Antibody Fv mutants against a bacterial cytosine methyltransferase

The target, a bacterial cytosine methyltransferase: MDNYHNLPQKKEIRRTLRNTLTPAEATLWKALKGGQLTGRKFRRQHSAGAYILDFYCPEERLAIELDGAGHYTVSGNQHDAARTAYLNTLGIRVIRFENKLIWSALESVLQTIESKFHLI

The starting Fv, with VH and VL each numbered sequentially: VH: QVQLVQSGAEVKKPGSSVKVSCKASGGTIDSGPLSWVRQAPGQGLEYLGEVQPLLGESNYNKKFKGRVTITADKSTSTAYMELSSLRSEDTAVYYCARPNSGLSLKPTTLAYWGQGTMVTVSS VL: DVVMTQSPLSLPVTLGQPASISCRSSQSLLTRYGESLLNWFQQRPGQSPRRLIYKVSDRDSGVPDRFSGSGSGTDFTLKISRVEAEDVGVYYCMQENLQPPTFGQGTKLEIK

Modelled complex:
């Protein structure tokens, strides 16, 4: 019997069961998939310890995350720093972009990602 | 066409600092790393460092670590290079440069160059 | 740092004749994906450098096809099939496989 809507646990379960990307994530994924960016393979919704990464390149140990406006508050910055510190302990590098950049500067976003690739 | 327009020539005394600007027009500063390279009179080219405008991250040639600061201001499409504790050996033309703007398979750095800024360090 | 060594440092050439410039790196310039990020620049007198070739052999837009690049590993070559008067200047190789990017010392091309 499914009678407790809007509970935090139910909200998290619904989010976990949805396998759809946001529109910005879908747009970035179209440019990353199939090794299109200098032959690097990305995965979507990759689990790394306690976190699920928006996009992850295993070959580069590089995570890409798209952030909303809350990312630029003091509280959002502290959460991002703690998340990044944890992922760094797993050998994972993290870079973040505002969602709006996917619409206004996708080419620059992709070039910035490519610039983080190890060449050796 | 992307243009990189740099600030004018400067004459400085030893021990002082210089800050050179590089403004992108016909495109944004956001297109990958923006790099700085210098050339002493009659000499070759030397890489100073770069800034990633979308990330706010900088990387420097260790030869200049502690003396060079490279930043970007996305709102004005302008990058800056500041060199401190100037010596006569820092007399050079300073260039900014950026990668291609297109998404070709493997864009590389230093595709588009500014006009250069002469910095003269003399007592 | 990777040392880039150019040869010759001075290159007098008769108009219409070929020219060849060598660039050798102190370390192999291969990515783990088999790419060499070896670039060639031309600097005409009084001008900013201009990139001619990137990734060993790819010409930038607007670069004449008389310019070609080749090589692998530690040894790279820029060739000009038929030198023209406008080709006078200093040519630099540069690697960006390893940080920091480093340049060769330059080759001055002159018309005899």
């Amino acid at each position: 019997m499914d009678n407790y809507h809007n509970l935090p646990q139910k909200k998290e379960i619904r989010r976990t069961l949805r396998n759809t990307l946001t529109p910005a994530e879908a747009t970035l994924w179209k440019a990353l998939k199939g090794g299109q960016l200098t032959g690097r393979k990305f995965r979507r919704q990759h689990s790394a310890g306690a976190y699920i990464l928006d996009f992850y390149c295993p070959e580069e140990r590089l995570a890409i995350e798209l952030d909303g406006a809350g990312h630029y508050t003091v509280s959002g910055n502290q959460h991002d720093a703690a998340r990044t510190a944890y992922l760094n302990t797993l050998g994972i590098r993290v870079i973040r972009f505002e969602n709006k950049l996917i619409w206004s500067a996708l080419e620059s976003v992709l070039q910035t990602i490519e610039s983080k690739f190890h060449l050796i | 066409q992307v243009q990189l327009v740099q600030s004018g020539a400067e004459v400085k005394k030893p021990g002082s600092s210089v800050k050179v600007s590089c403004k992108a027009s016909g495109g944004t500063i956001d297109s990958g790393p923006l790099s700085w390279v210098r050339q002493a009179p009659g000499q070759g080219l030397e890489y100073l460092g770069e800034v990633q405008p979308l990330l706010g991250e900088s990387n420097y040639n260790k030869k200049f670590k502690g003396r060079v600061t490279i930043t970007a201001d996305k709102s004005t499409s302008t990058a800056y290079m500041e060199l401190s504790s100037l010596r006569s050996e820092d007399t050079a033309v300073y260039y900014c440069a950026r990668p291609n703007s297109g998404l070709s398979l493997k864009p590389t750095t230093l595709a588009y160059w500014g006009q250069g800024t002469m910095v003269t360090v003399s007592s | 740092d990777v040392v880039m060594t150019q040869s010759p440092l001075s290159l007098p050439v008769t108009l219409g004749q070929p020219a060849s410039i060598s660039c050798r790196s102190s370390q192999s310039l291969l990515t783990r994906y088999g790419e060499s990020l070896l670039n060639w620049f031309q600097q005409r007198p009084g001008q900013s450098p201009r990139r001619l070739i990137y990734k060993v052999s790819d010409r930038d837009s607007g670069v004449p096809d008389r310019f070609s690049g080749s090589g692998s590993g530690t040894d790279f070559t820029l060739k000009i099939s038929r030198v023209e008067a406008e080709d006078v200047g200093v040519y630099y190789c540069m690697q960006e496989n390893l940080q920091p990017p480093t340049f060769g010392q330059g080759t001055k091309l002159e018309i005899k």

No experiment stands behind these structures or binding outcomes; all are computed predictions.

1. VH S101Y, in CDR-H3, was predicted to compromise binding relative to the starting design. The edit replaced a small hydroxyl side chain with a bulky aromatic one. Neither Fv could be placed reliably on the target, so no contact explained the difference. The starting design remained the running best.

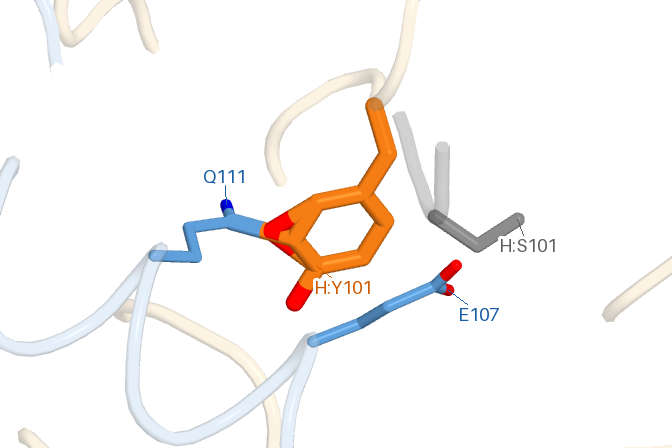
VH S101Y, with the old side chain in gray, the new one in orange, and target E107 and Q111 in blue. Here and below, any dashes link polar atoms that lie close in one sampled model; the text goes by what most predictions agree on, which may be fewer bonds.

2. Carrying VL T31Y, in CDR-L1, the mutant was modelled as a weaker binder than the running best. Again a compact polar residue gave way to tyrosine, and again the binding geometry was uncertain both before and after. The cause of the loss could not be traced, and the edit was dropped.

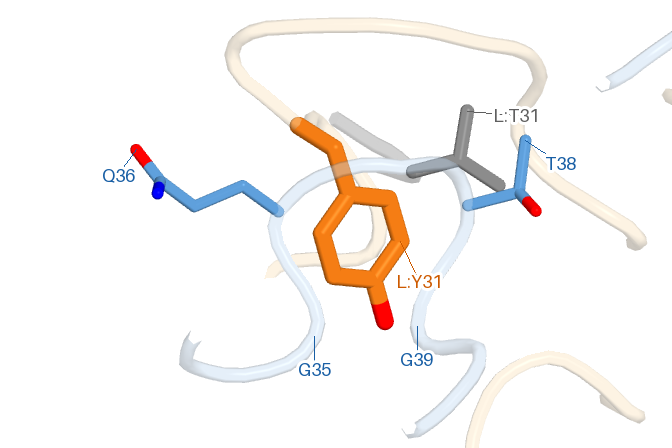
VL T31Y with target G35, Q36, T38 and G39, the old binder laid onto the new pose.

3. Given VL N97T, in CDR-L3, the mutant was expected to far surpass the running best in binding the target. The Fv now took up a well-defined position, with VL T97 resting against target I120. Threonine is close to asparagine in size, but it branches at the beta carbon and offers a methyl group, which plausibly suited an isoleucine neighbor better than a polar amide did. This mutant became the running best.

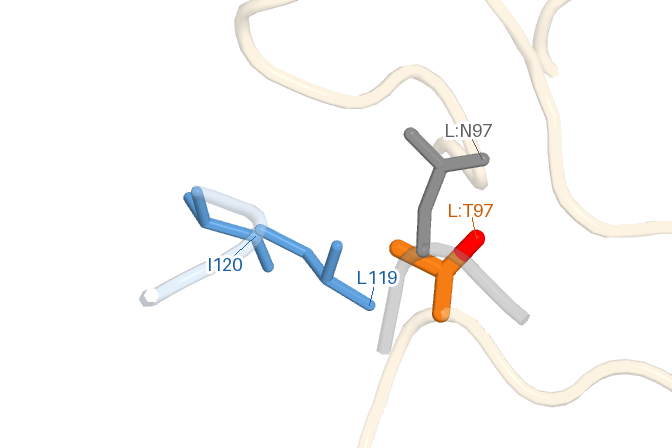
VL N97T with target L119 and I120.

4. The binder bearing VH L55E, in CDR-H2, was predicted to underperform the running best by a wide margin. VH L55 had nestled among target I95, F97, T112 and K116, whereas the glutamate mutant had no dependable placement at all. Isoleucine, phenylalanine, a threonine methyl and the carbon chain of a lysine can together make a largely nonpolar surface. Burying a carboxylate there probably cost more than the lysine's charge could repay. Leucine was kept.

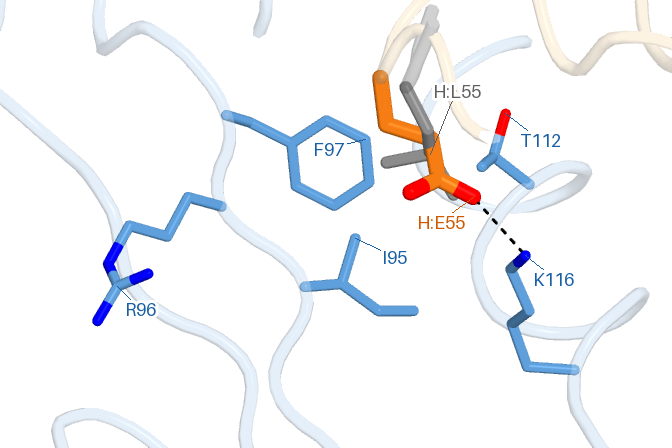
VH L55E with target I95, R96, F97, T112 and K116.

5. Made together, VH T108R in CDR-H3 and VL L98Y in CDR-L3 were predicted to improve binding. VH T108 had made no lasting contact with the target, while the longer arginine just reached target E114, bringing a positive charge toward an acid. At VL 98, both leucine and tyrosine lay against target I120, though the ring may have offered a broader face. Neither edit was tested alone, so the gain belonged to the pair. Both were carried into the new running best.

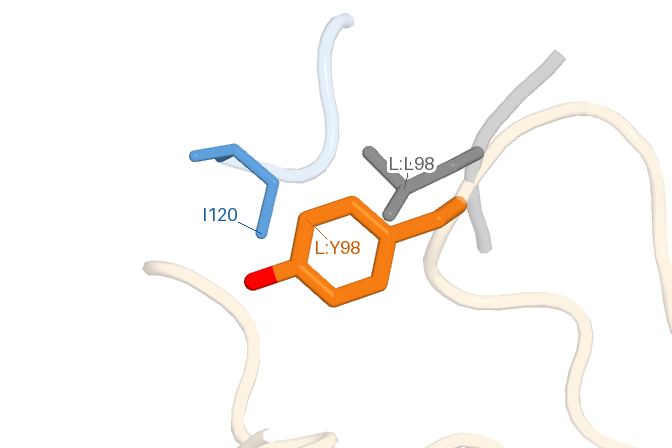
VL L98Y with target I120.

6. Carrying VH G32V in CDR-H1 and VH G102R in CDR-H3, the mutant was modelled as a much weaker binder than the running best. VH 32 only grazed target Q111, whether as glycine or valine. The backbone of VH G102 had hydrogen-bonded to target E107 and Q111, but arginine kept only faint contact with them. VH S101 gained a backbone hydrogen bond to target Q111, while VH D30 lost one to target S108. Glycine permits backbone shapes and close approaches that other residues resist, so the added side chains may have displaced the loops. The loss could not be assigned to either edit, and both were dropped.

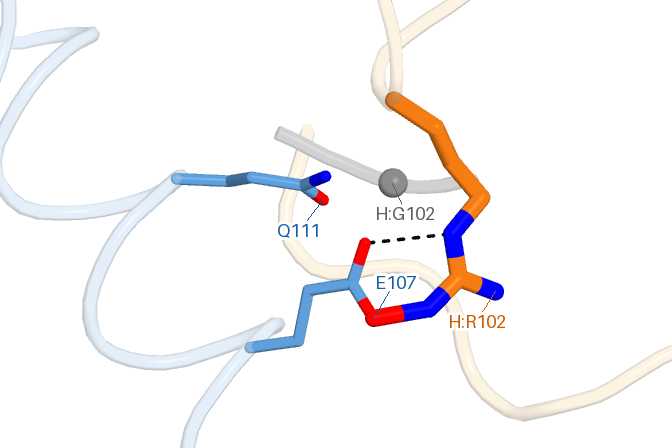
VH G102R with target E107 and Q111.

7. Given VH E57R, in CDR-H2, the mutant was expected to fall short of the running best in binding. VH E57 had formed a salt bridge with target K116. Arginine instead made a hydrogen bond to the backbone of target V94. That bond apparently did not make up for losing the ion pair and bringing a positive charge toward a lysine. Glutamate stayed.

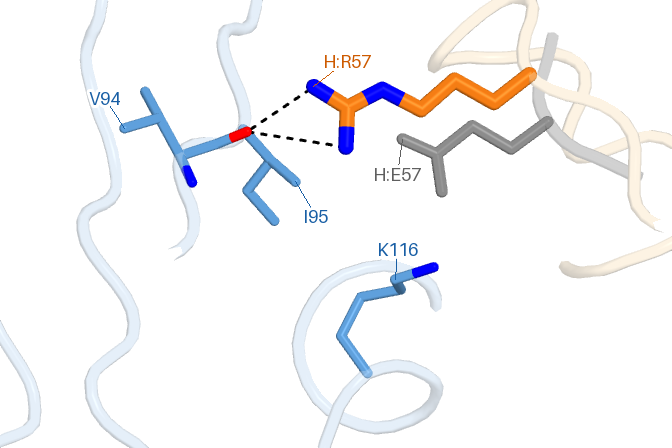
VH E57R with target V94, I95 and K116.

8. The binder bearing VH Q52L, in CDR-H2, outperformed the running best in the predictions. Glutamine had hydrogen-bonded to target S115, and leucine packed against the same residue. Elsewhere, VH G32 gained a backbone hydrogen bond to target S108, and VH P33 and VH P99 both settled against target Q111. A hydrogen bond at an interface often nets little, because each partner must first give up water. Here, trading one for nonpolar contact seemed to let all three VH loops sit closer to the target helix. This mutant became the running best.

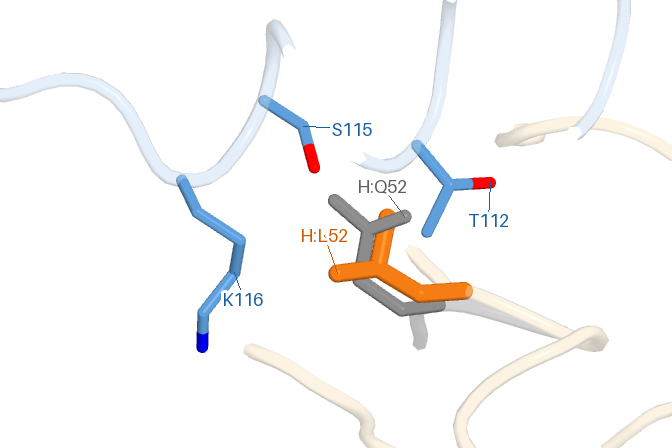
VH Q52L with target T112, S115 and K116.

9. With VL T97M in CDR-L3, binding was predicted to be compromised. Methionine still lay against target I120, as threonine had, but CDR-L1 rearranged its contacts. VL R32 lost both its backbone-to-backbone hydrogen bond with target L119 and its packing against target I120, while VL Y33 gained a hydrogen bond to target E59. The longer side chain may have nudged the end of the target chain away from VL R32, preserving its own contact at a neighbor's expense. Threonine was retained.

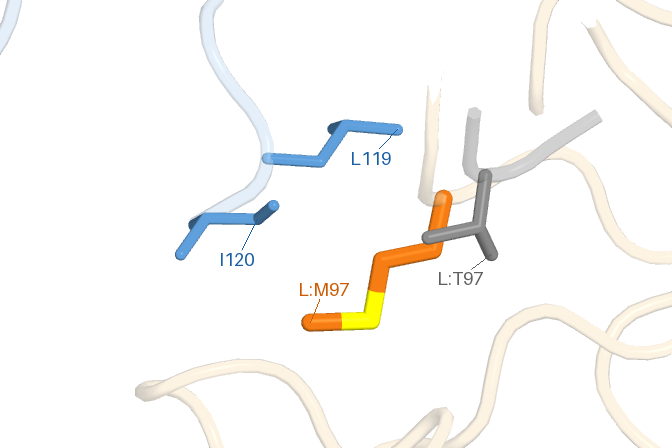
VL T97M with target L119 and I120.

10. Carrying VH K106R, in CDR-H3, the mutant was computed to bind much like the running best. Lysine had only brushed target E114, whereas arginine leaned on target L119. Next door, VH L105 lost its packing against target L37. The charge was conserved, and the contact gained perhaps offset the one lost. The edit was not carried forward.

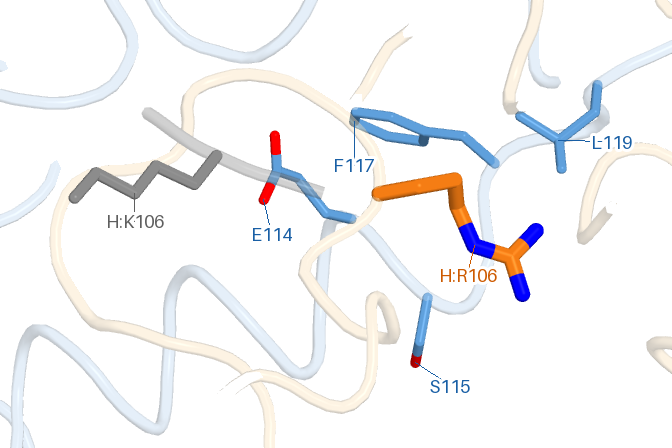
VH K106R with target E114, S115, F117 and L119, the old binder laid onto the new pose.

11. Given VH T28S, in CDR-H1, the mutant was expected to roughly equal the running best in binding. Neither residue held a steady contact with the target, so removing a methyl group presumably changed nothing that the interface relied on. A residue can belong to a CDR without taking part in binding. The running best was unchanged.

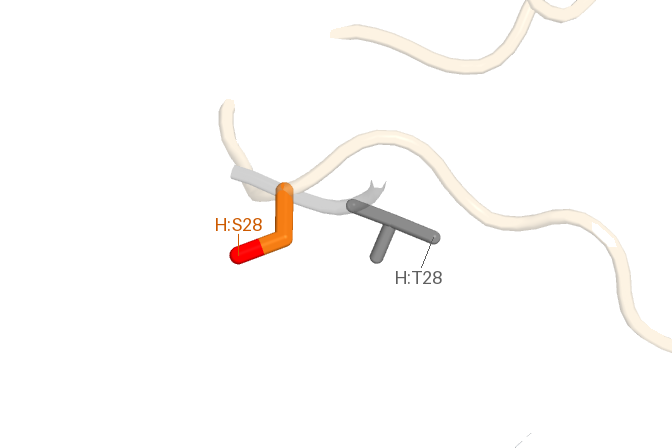
VH T28S, with no target residue near enough to be drawn.

12. The binder bearing VH S101T in CDR-H3 and VL R32N in CDR-L1 was predicted to underperform the running best. VH S101 had lightly touched target E107 and Q111, and threonine grazed only the former. VL R32 had hydrogen-bonded to the backbone of target E59, paired backbone to backbone with target L119, and packed against target L119 and I120. Asparagine kept only a glancing contact with target I120. VL L37 also came away from target L119, although VL Y33 gained packing against target G39. Loss of the arginine's network was a plausible cause, but the two edits were not separated. Neither was kept.

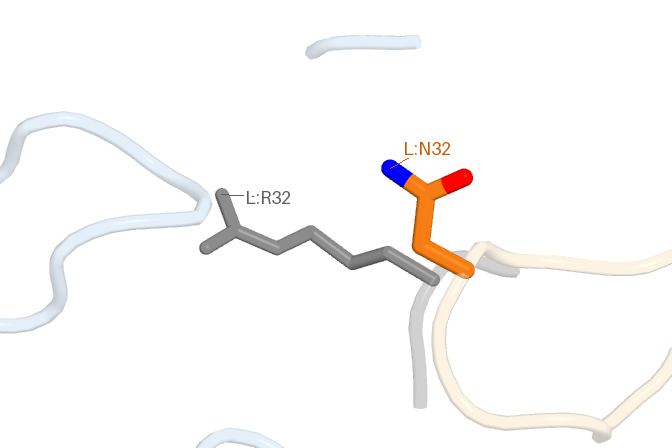
VL R32N, the old binder laid onto the new pose, with no target residue near enough to be drawn.

13. VH E57W, in CDR-H2, was predicted to compromise binding severely. The edit removed the acid that had paired with target K116, and the mutant could no longer be positioned with confidence. Tryptophan is neutral and bulky, so it could not replace the salt bridge and may have crowded the site. Taken with VH E57R, this suggested a preference for a modestly sized acid here. The running best stood.

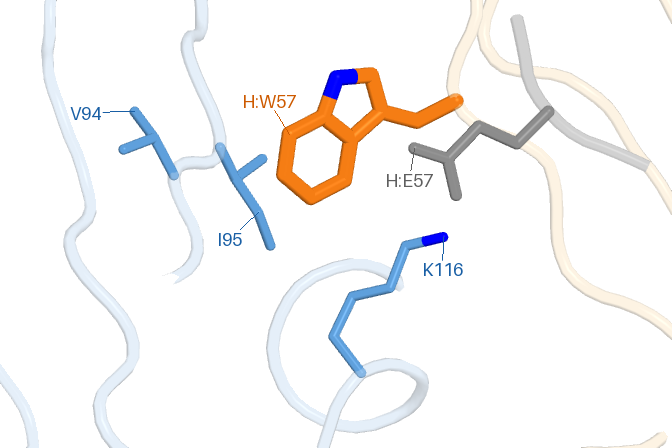
VH E57W with target V94, I95 and K116.

14. Carrying VH N100Y, in CDR-H3, the mutant was modelled as about as strong a binder as the running best. The backbone of VH N100 had hydrogen-bonded to target Q111, whereas tyrosine merely skimmed target E107 and Q111. VH P99 also lost its packing against target Q111. The contacts did not explain why these losses cost so little. Asparagine stayed.

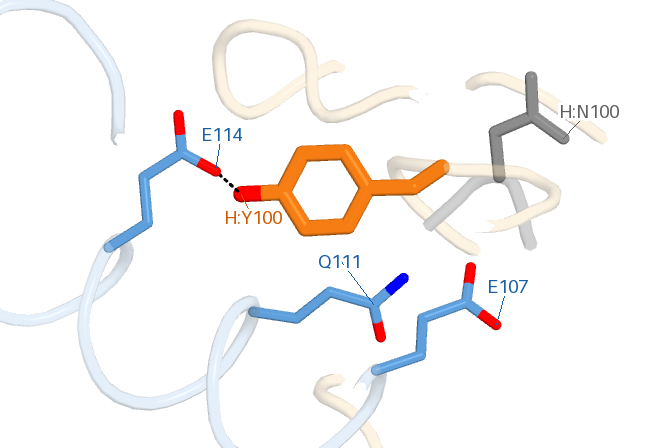
VH N100Y with target E107, Q111 and E114.

15. Given VH S101D in CDR-H3 and VL T97L in CDR-L3, the mutant was expected to fall far short of the running best in binding. Where serine had made slight contact with target E107 and Q111, aspartate set a negative charge close to that of target E107. VL L97 packed against target L119 as well as target I120, the partner of threonine. Charge repulsion may have hurt, and so may extra bulk at VL 97, as the methionine mutant had suggested. Their shares could not be told apart, and both edits were dropped.

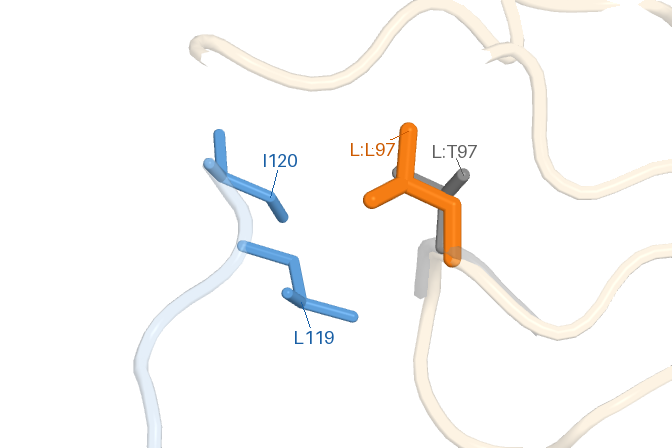
VL T97L with target L119 and I120.

The best design overall was mutant 8, which carried VH Q52L, VH T108R, VL N97T and VL L98Y and was predicted to bind far better than the starting Fv.

Its sequence: VH: QVQLVQSGAEVKKPGSSVKVSCKASGGTIDSGPLSWVRQAPGQGLEYLGEVLPLLGESNYNKKFKGRVTITADKSTSTAYMELSSLRSEDTAVYYCARPNSGLSLKPRTLAYWGQGTMVTVSS VL: DVVMTQSPLSLPVTLGQPASISCRSSQSLLTRYGESLLNWFQQRPGQSPRRLIYKVSDRDSGVPDRFSGSGSGTDFTLKISRVEAEDVGVYYCMQETYQPPTFGQGTKLEIK

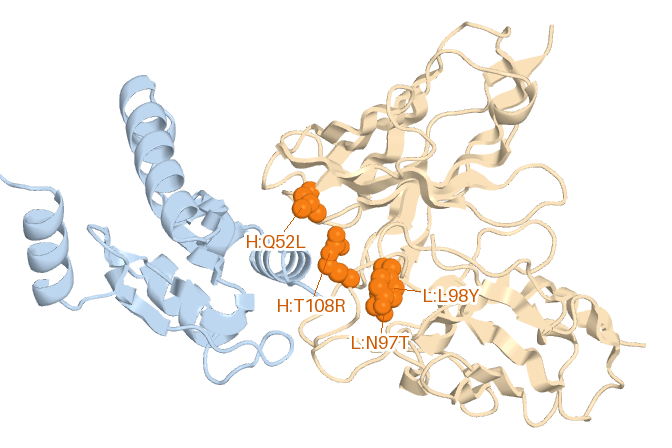
The whole final complex, with the target in pale blue, the binder in pale orange, and the side chains that differ from the start as orange spheres.

On the VH side, the predictions favored nonpolar side chains in CDR-H2 with an acid beside them. VH L55 covered target I95, F97, T112 and K116, and VH L54, which was never varied, lay against target F97, L101, S108 and V109. Leucine was preferred to glutamine at VH 52, facing target S115, and glutamate at VH 57 supplied the salt bridge to target K116. Along the target helix, the backbones of VH G32 and VH G102 hydrogen-bonded to target S108 and E107 respectively, and keeping both glycines was favored over enlarging them together.

On the VL side, the predictions favored a close fit around target L119 and I120. Compact threonine did best at VL 97, while VL R32 contributed both packing and hydrogen bonds, supported by VL T31 and VL L37. Tyrosine at VL 98, against target I120, and arginine at VH 108, against target E114, were favored as a pair.

The predictions argued against an acid at VH 55, a basic or bulky aromatic residue at VH 57, asparagine or methionine at VL 97, and, in the starting design, tyrosine at VH 101 or VL 31. Shortening VL R32 and placing an acid at VH 101 beside target E107 also appeared unfavorable, though each was seen only in a double mutant. The substitutions tried at VH 28, VH 100 and VH 106 made little predicted difference.